# Mutating a nanobody against an MmcQ-like protein

Target, an MmcQ-like protein from Actinomycetota: MTRDLLVQICLEQPEAIEDFPFGEHVSVFKVGGKMFALLPFGSDVVSVTVKCDPGKAESLRQKYSAVRASNFHKKHWNRVFLDGSIPLKEIQEWIEDSYDLVVDNLPKTLRSRLQQEIRDLGD

Starting nanobody, numbered sequentially along the chain: QVQLQESGGGLVEAGGSLRLSCLGSGLLLDLAALGWFRQAPGKEREFVASIIGEDGTTNYADSVKGRFTISRDNAKNTVYLQMSSLKPEDTAVYYCAGYDSSGKTVWGQGTQVTVSS

Here is the predicted structure of the unmutated complex.
């Protein structure tokens, strides 16, 4: 149930697609060909790995025991465990923030179109 | 940019064992997934094994389950494929692959494995 909700949150982002590296056992969510979230299948506790500015990433890890450095990419990515200690709404905001960070680094034309679409959804 | 280089291929008798290595020029931890693929002459490249960067979960093609083991040594920046109970049909060029944070697959150059009957 919780994993399906995270998948829904990721796919609700404008032009997000789900991909399965090598056809298996992890969902990655991309916009403009770039990853913004990663959901492994293989743990008892559901987790989502999201992009975050390095300073904020470190601050969140200090604030929440359920936030760890990603084994995938420690500097810019946090792994967030859905163990009940963090409200889902806050995790949703972090997924949306990750998406926005990735969009901010896309080529200008695609970035501008997606940023306008994001504003339209937020009105 | 991560670059991948395989080693450890060679000639081995059926029933034997061989360990392939894949060394990264950048941190293998920057890859969301690492894997091995193989291509026999006249066949399509096929999936062999993968390991997920975030949680270490492994997966194997049915044809190699129980015989091959993928593992990773982060200190050596290397991924391995331990092959045992080798069969002539395992003869192929073996490729290391990585799925990076940009959503692209990076490939090594390949290493030949030949299993004699």
């Amino acid at each position: 149930m919780t994993r399906d909700l995270l998948v829904q949150i990721c796919l609700e982002q404008p032009e997000a697609i789900e991909d399965f590296p090598f056809g298996e056992h992890v969902s990655v969510f991309k916009v403009g060909g770039k990853m913004f979230a990663l959901l492994p299948f293989g743990s008892d506790v559901v987790s989502v790995t999201v992009k975050c500015d390095p300073g904020k990433a470190e601050s969140l890890r200090q604030k929440y025991s359920a936030v760890r450095a990603s084994n995938f990419h420690k500097k810019h990515w946090n792994r967030v465990f859905l163990d009940g200690s963090i409200p889902l709404k806050e995790i949703q905001e972090w997924i949306e923030d990750s998406y926005d960070l990735v969009v901010d680094n896309l080529p200008k034309t695609l970035r501008s179109r997606l940023q306008q679409e994001i504003r339209d959804l937020g009105d | 940019q991560v670059q991948l280089q395989e080693s450890g291929g060679g000639l081995v008798e059926a029933g034997g064992s061989l360990r392939l290595s894949c060394l990264g020029s950048g941190l293998l931890l920057d890859l969301a997934a690492l894997g091995w693929f193989r291509q026999a002459p006249g066949k399509e490249r096929e999936f062999v094994a993968s390991i997920i960067g975030e949680d270490g979960t492994t997966n194997y093609a049915d044809s190699v389950k129980g015989r091959f083991t993928i593992s990773r040594d982060n200190a050596k920046n290397t991924v391995y494929l331990q092959m045992s109970s080798l069969k002539p049909e395992d003869t192929a060029v073996y490729y290391c692959a990585g799925y990076d944070s940009s959503g692209k697959t990076v490939w090594g150059q390949g290493t030949q494995v030949t299993v004699s009957s």

All structures and binding effects here are computed predictions, not experimental measurements.

## Leu29→Ser, Asp30→Gly, Gly103→Ser

In the binder's CDR1, Leu29 grazes target Asn71, Phe72 and His73, and Asp30 forms a backbone hydrogen bond with Phe72. Gly103, in CDR3, lies near target Met35.

Predicted binding is reduced, so the starting design remains the parent. Ser103 gains a hydrogen bond to the Met35 backbone, but the bond to Phe72 disappears, and binder Tyr99 loses target Asp19 and Met35. The losses probably outweigh the gain.

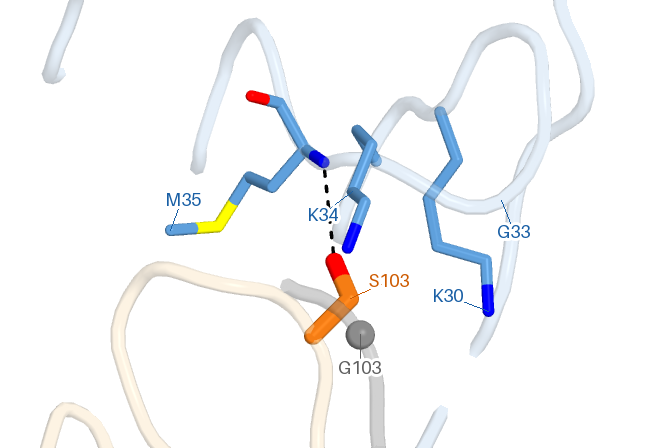
Gly103→Ser beside target Lys30, Gly33, Lys34 and Met35, with the old residue gray, the new one orange and the target's residues blue. The close-ups each come from a single predicted structure, whose polar contacts are dashed; some don't hold up in repeat predictions, and the text doesn't count them.

## Ala33→Val, Glu54→His

Ala33, in CDR1, rests on target Phe22. Glu54, in CDR2, hydrogen-bonds to target Thr49, Ser70, Asn71, Phe72 and Arg79, partly through backbone atoms.

The pair is predicted to destabilize the complex and is discarded. Val33 additionally reaches target Val26, but His54 keeps only the hydrogen bond to Thr49. An imidazole ring probably cannot replace a flexible carboxylate among these polar groups.

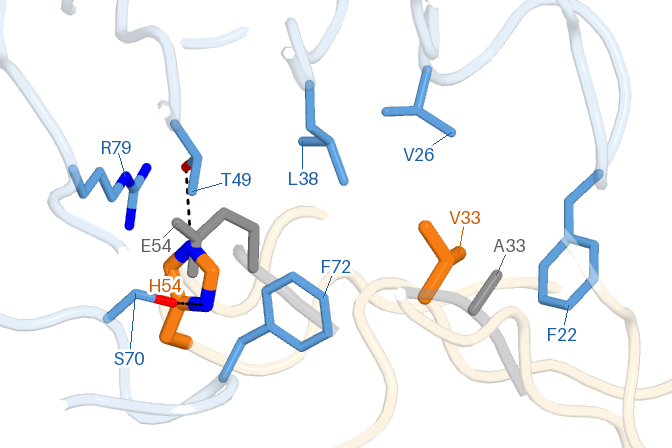
Glu54→His and Ala33→Val with target Phe22, Val26, Thr49, Ser70 and Arg79.

## Leu31→Phe, Ala33→Ile, Ser101→Thr

Leu31 of CDR1 brushes target Phe72, Ala33 contacts target Phe22, and Ser101 of CDR3 lies against Phe72.

These mutations are expected to enhance affinity, and the mutant becomes the parent. Phe31 remains peripheral, but Ile33 spans target Pro21, Phe22 and Val26. Thr101 packs against target Met35, Phe72 and Trp77 and forms a backbone hydrogen bond with Met35. Fuller coverage of both hydrophobic patches is a plausible cause, although new polar contacts also appear in CDR2.

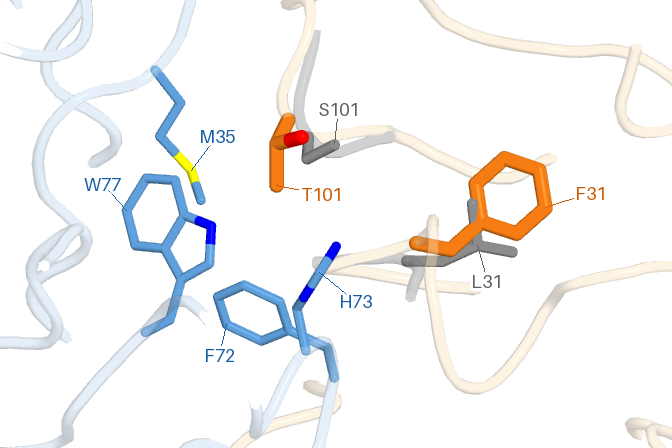
Ser101→Thr and Leu31→Phe with target Met35, Phe72, His73 and Trp77.

## Ala97→Gln, Gly98→Lys, Tyr99→Trp

In CDR3, Ala97 contacts target Phe22 and Gly98 skims it. Tyr99 covers target Pro21, Phe22 and Val28 and hydrogen-bonds to target Lys30.

Predicted binding is sharply reduced, and the parent stands. No reliable binding pose emerges, so new contacts cannot be assigned. Enlarging three consecutive residues may overfill the space around Phe22.

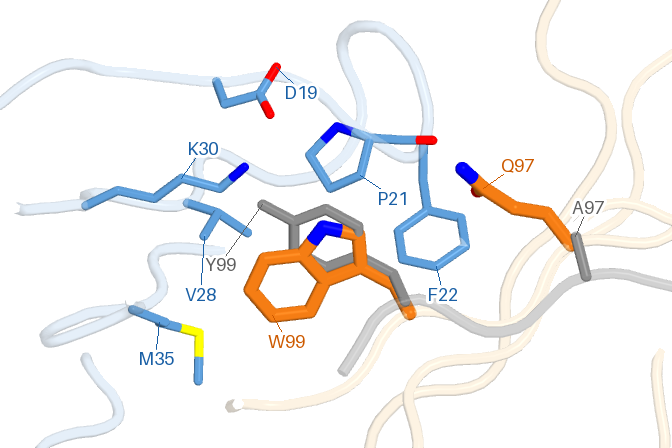
Tyr99→Trp and Ala97→Gln with target Pro21, Phe22, Val28 and Lys30.

## Ile33→Val, Asp55→Pro, Asn59→Arg

Ile33 covers target Pro21, Phe22 and Val26. In CDR2, Asp55 forms a salt bridge with target Arg79, and Asn59 hydrogen-bonds to target His25.

The mutant is expected to have reduced affinity and is dropped. Val33 reaches only Phe22, Pro55 has no lasting contact, and Arg59 touches His25 without a hydrogen bond. Binder Glu54 also loses its bonds to target Thr49 and Ser70, perhaps because the adjacent proline constrains the loop.

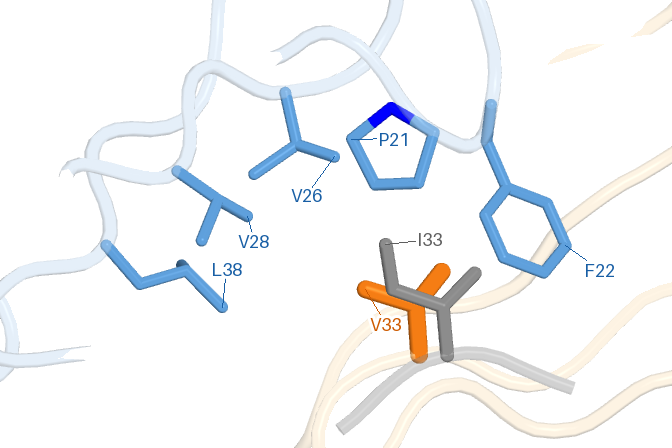
Ile33→Val with target Pro21, Phe22, Val26, Val28 and Leu38.

## Leu28→Met, Ile33→Phe, Leu34→Pro

Within CDR1, Leu28 makes no consistent contact, Ile33 sits on the target's Phe22 patch, and Leu34 lies at its edge.

The combination is predicted to destabilize the complex severely and is rejected. The mutant cannot be placed on the target with confidence. Phe33 may be too bulky, or Pro34, lacking a backbone NH, may disrupt the nanobody's local structure.

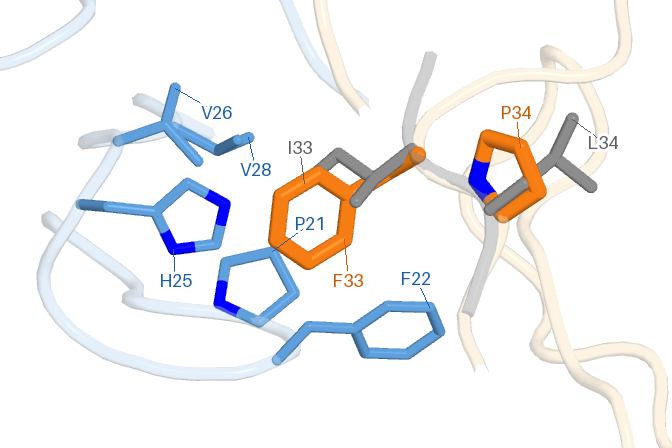
Ile33→Phe and Leu34→Pro, overlaid on the parent's pose, with target Pro21, Phe22, His25 and Val26.

## Ser50→Glu, Ala97→Ile, Tyr99→Val

Ser50 of CDR2, Ala97 and Tyr99 all touch target Phe22. Ser50 also hydrogen-bonds to target His25, and Tyr99 to target Lys30.

Predicted binding is greatly reduced, leaving the parent in place. All three replacements still touch Phe22, but both hydrogen bonds vanish, and Val99 falls short of target Val28. A charge beside the aromatic ring and crowding by Ile97 may add to the cost.

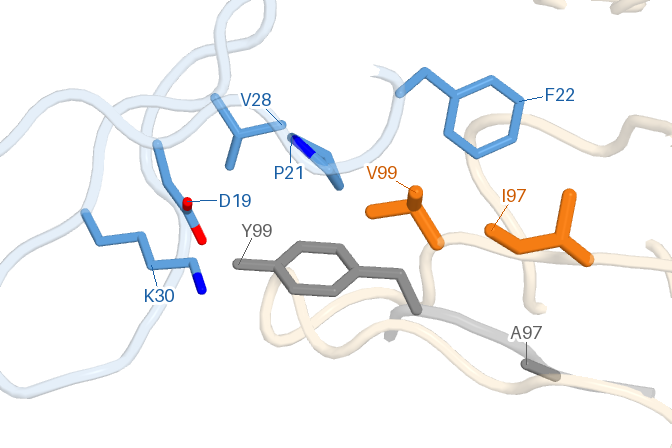
Tyr99→Val and Ala97→Ile with target Pro21, Phe22, Val28 and Lys30.

## Leu28→Ser, Ala32→Glu, Glu54→Trp

Leu28 has no regular partner, and Ala32 of CDR1 rests on target Phe72. Glu54 hydrogen-bonds to target Thr49, Ser70 and Asn71.

A large reduction in affinity is expected, so the parent is kept. The binder shifts: Glu32 takes over the bonds to Thr49 and Ser70, while Trp54 moves to target Arg68, Ala69, Arg79 and Phe81. The polar site seems to attract a carboxylate, but supplying it from position 32 apparently sacrifices the fit elsewhere.

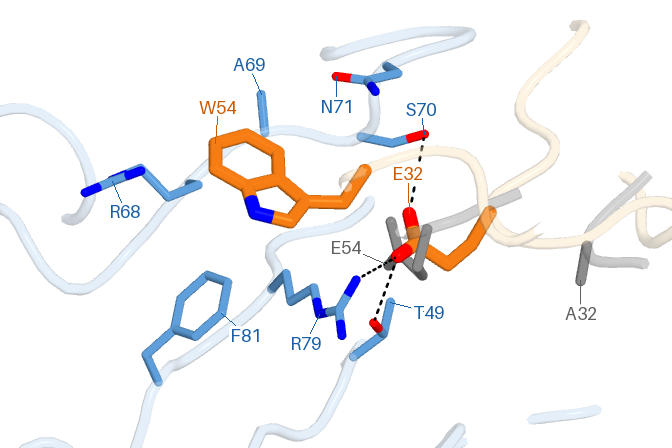
Glu54→Trp and Ala32→Glu with target Thr49, Arg68, Ala69, Ser70, Arg79 and Phe81.

## Ala97→Asn, Ser102→Leu

Ala97 presents its methyl group to target Phe22, while Ser102 of CDR3 lightly touches target Gly33 and Lys34.

This pair is predicted to destabilize the complex strongly and is set aside. The new residues keep the same partners, although binder Thr105 loses Phe22. So small a change in contacts does not explain the drop, but burying a polar amide at position 97 could be costly.

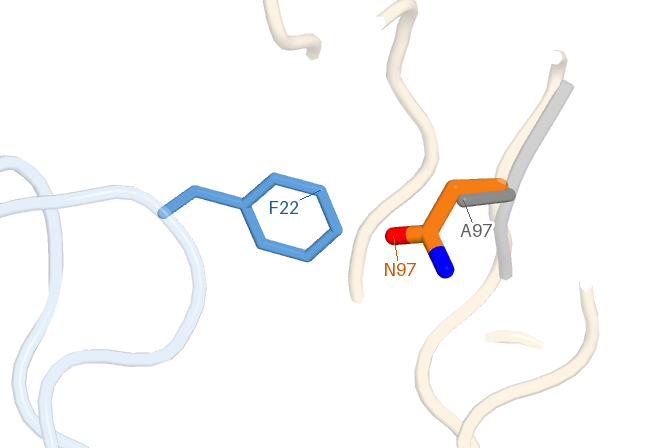
Ala97→Asn beside target Phe22.

## Ile33→Thr, Asn59→Ser, Gly98→Lys

Ile33 lies across target Pro21, Phe22 and Val26, Asn59 hydrogen-bonds to target His25, and Gly98 borders Phe22.

Predicted binding is much reduced, and the parent is retained. The pose is too uncertain to assign contacts. Both mutants carrying Lys98 behave this way, suggesting little room there, though Thr33 also removes hydrophobic surface.

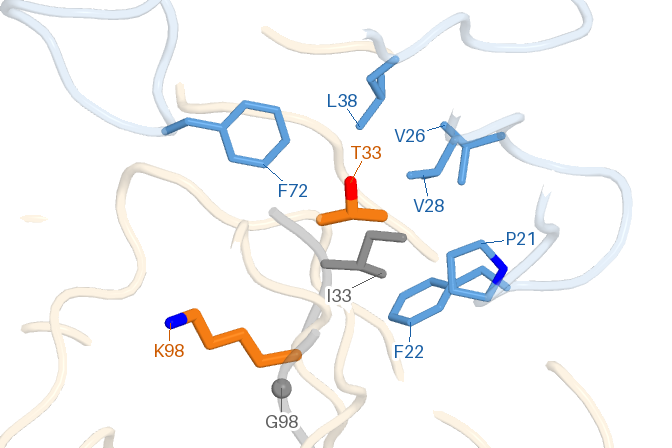
Ile33→Thr and Gly98→Lys with target Pro21, Phe22, Val26 and Phe72.

## Ile52→Leu, Glu54→Trp

Ile52 of CDR2 contacts target His25 and Val26, while Glu54 occupies the site around target Thr49, Ser70 and Arg79.

These mutations are expected to reduce affinity and are not adopted. Leu52 trades Val26 for target Pro40. Trp54 packs widely, adding target Met35 and Leu38, but loses the hydrogen bonds to Thr49 and Ser70. Extra surface apparently does not replace polar complementarity.

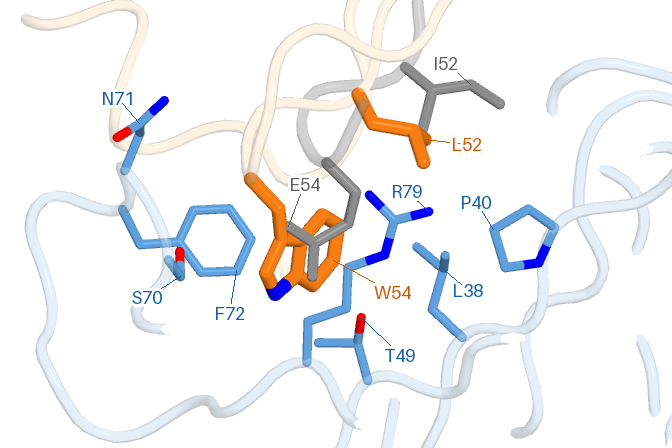
Glu54→Trp and Ile52→Leu with target Leu38, Pro40, Thr49, Ser70, Phe72 and Arg79.

## Ser50→Phe, Glu54→Met, Asp55→Trp

These CDR2 residues all make polar contacts: Ser50 with target His25, Glu54 with target Thr49, Ser70 and Asn71, and Asp55 with target Arg79.

The mutant is predicted to destabilize the complex greatly and is discarded. Phe50 packs against target Phe22, His25 and Val26, but Met54 retains only Asn71 and Trp55 finds no stable partner. Stripping the loop of these polar side chains is the likely cause.

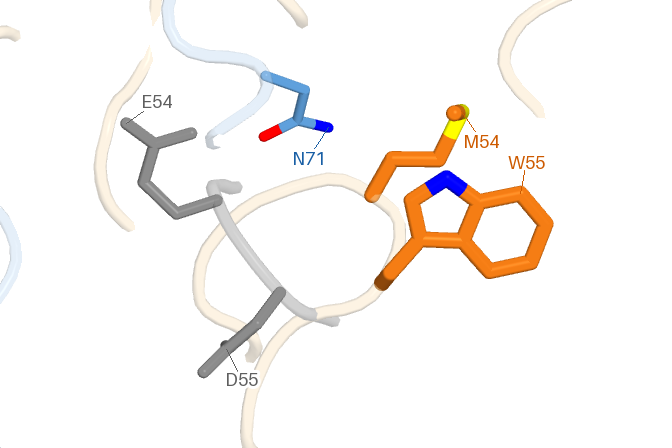
Glu54→Met and Asp55→Trp near target Asn71, with the parent overlaid on the mutant's pose.

## Leu29→Phe, Tyr99→Phe

Leu29 skims target Phe72 and His73. Tyr99 lies on target Pro21, Phe22 and Val28 and hydrogen-bonds to target Lys30.

Predicted binding is reduced, so neither mutation is kept. Phe29 stays peripheral, and Phe99 preserves the packing but loses the hydrogen bond. This points to a role for the tyrosine hydroxyl, although binder Ser50 also loses its bond to target His25.

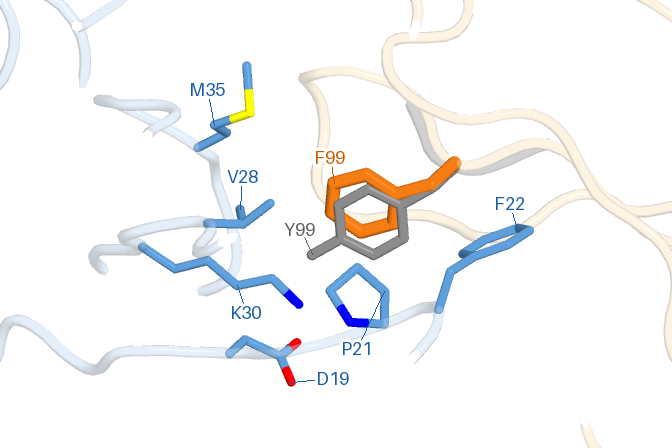
Tyr99→Phe with target Pro21, Phe22, Val28 and Lys30.

## Phe31→Leu, Ile52→Thr, Thr101→Ile

Phe31 grazes target Phe72, and Ile52 contacts target His25 and Val26. Thr101 packs against target Met35, Phe72 and Trp77, with a backbone bond to Met35.

Affinity is expected to fall, and the parent stays. Leu31 and Thr52 make no lasting contacts. Ile101 exchanges Trp77 for target His73 and loses the backbone bond, suggesting that threonine's smaller size lets CDR3 sit closer.

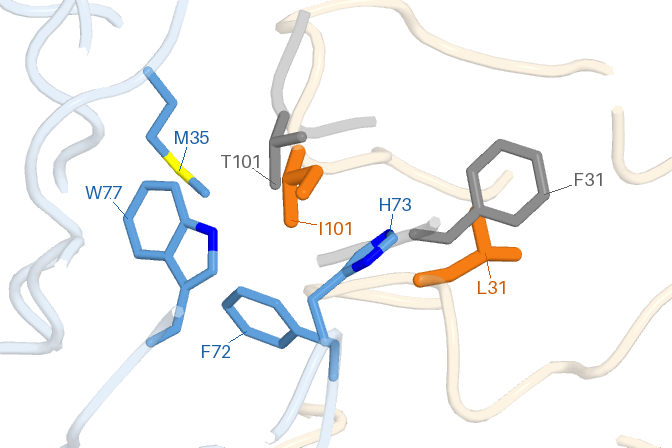
Thr101→Ile and Phe31→Leu with target Met35, Phe72, His73 and Trp77.

## Asp30→Ser, Thr57→Gly

In the current parent, Asp30 only brushes target Phe72, and Thr57 of CDR2 has no consistent contact.

The pair is predicted to stabilize the complex, giving a new parent. Ser30 and Gly57 make only glancing contacts, with Phe72 and target His25 respectively. Binder Ser50 gains a hydrogen bond to the target's Phe22 backbone, while Asp55 exchanges its salt bridge for packing on target Pro40. Glycine may let CDR2 settle differently, but the contacts offer no clear explanation.

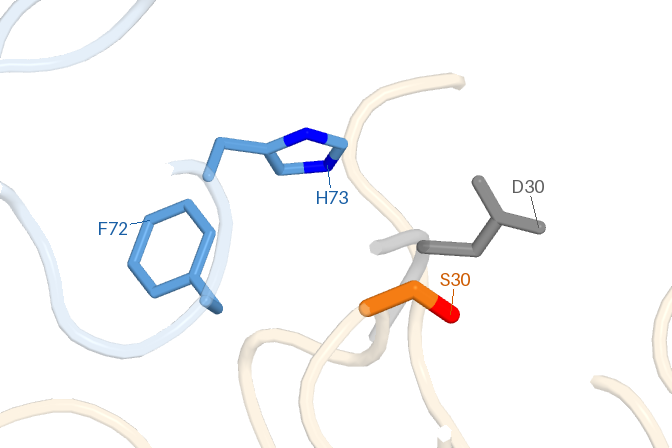
Asp30→Ser near target Phe72 and His73.

## Leu28→Ile, Gly53→Thr, Ser102→Asp

Leu28 lacks a regular partner, Gly53 of CDR2 hydrogen-bonds through its backbone to target Asn71, and Ser102 sits near target Gly33 and Lys34.

Predicted binding is improved, and all three mutations are carried forward. Ile28 still has no steady contact. Thr53 replaces the backbone bond with packing against Asn71 and target Phe72, and Asp102 forms a salt bridge with Lys34. Either the added surface or the charge pairing could account for the gain.

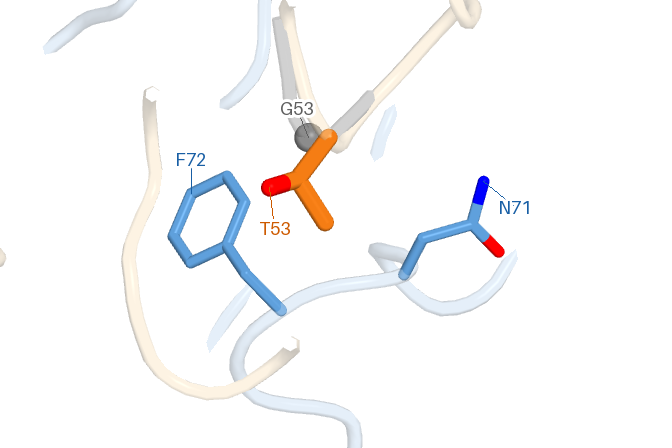
Gly53→Thr with target Asn71 and Phe72.

## Leu29→Ser, Ala32→Pro

Leu29 lightly touches target Asn71 and Phe72, and Ala32 rests against Phe72.

The mutations are expected to enhance affinity, and this mutant becomes the parent. Ser29 remains marginal, while Pro32 contacts target Met35 as well as Phe72. The proline ring probably fills this hydrophobic patch and may stiffen CDR1, although its effect is not isolated.

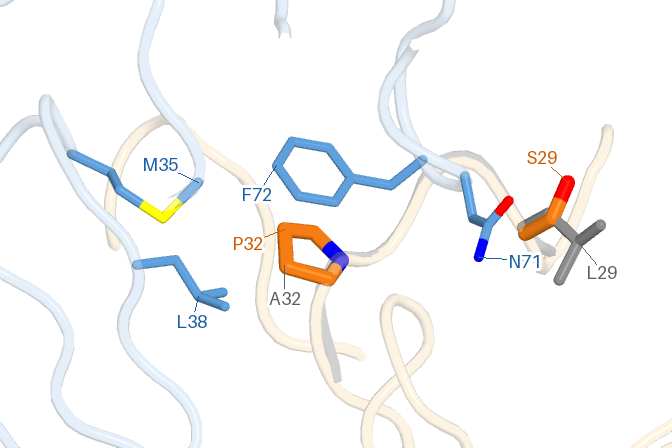
Ala32→Pro and Leu29→Ser with target Met35, Leu38, Asn71 and Phe72.

## Gly35→Val, Thr105→Met

Gly35, at the end of CDR1, just reaches target Phe22, and Thr105 of CDR3 packs against it.

The pair is predicted to destabilize the complex, so the parent is retained. Both new residues contact Phe22, but binder Ala97 loses that contact, Ser50 loses its bond to the Phe22 backbone, and Ile33 loses target Val26. Added bulk probably keeps the ring from seating fully.

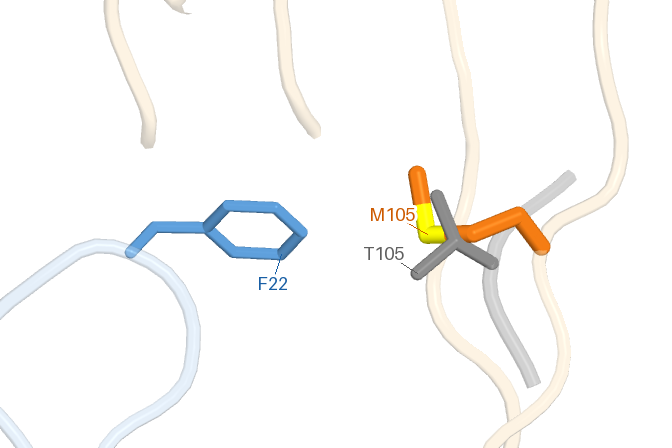
Thr105→Met beside target Phe22.

## The resulting design

The best design carries Leu28→Ile, Leu29→Ser, Asp30→Ser, Leu31→Phe, Ala32→Pro, Ala33→Ile, Gly53→Thr, Thr57→Gly, Ser101→Thr and Ser102→Asp. Its predicted binding is greatly improved over the start, and its interface is modelled with confidence.

Its sequence is: QVQLQESGGGLVEAGGSLRLSCLGSGLISSFPILGWFRQAPGKEREFVASIITEDGGTNYADSVKGRFTISRDNAKNTVYLQMSSLKPEDTAVYYCAGYDTDGKTVWGQGTQVTVSS

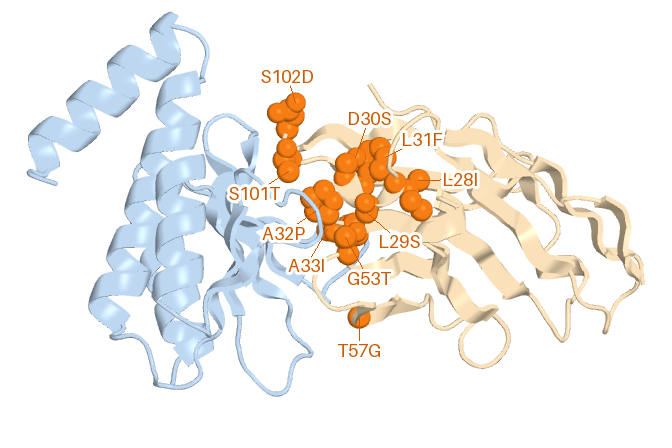
The whole complex, with the target pale blue, the binder pale orange and side chains that differ from the start as orange spheres.

## What this target wants from a binder

The predictions favor a snug pocket around target Phe22, lined by binder Ile33, Ser50, Ala97, Tyr99, Thr105 and the framework residues Phe37 and Phe47. Isoleucine suits position 33, and Ile52 extends the packing to target His25 and Val26. Tyr99 supplies both a ring and a hydroxyl for target Lys30. Binder positions 35, 50, 97 and 98 appear best kept small.

On the target's Met35 and Phe72 patch, the predictions favor compact side chains: binder Pro32, Thr53 and Thr101. Acidic residues suit two other sites, with binder Glu54 among target Thr49, Ser70 and Arg79, and binder Asp102 opposite target Lys34.

The predictions argue against crowding the Phe22 pocket, removing the hydroxyl of Tyr99, or replacing Glu54 with an aromatic or hydrophobic residue. Because every mutant combines several mutations, these preferences for individual positions remain inferences.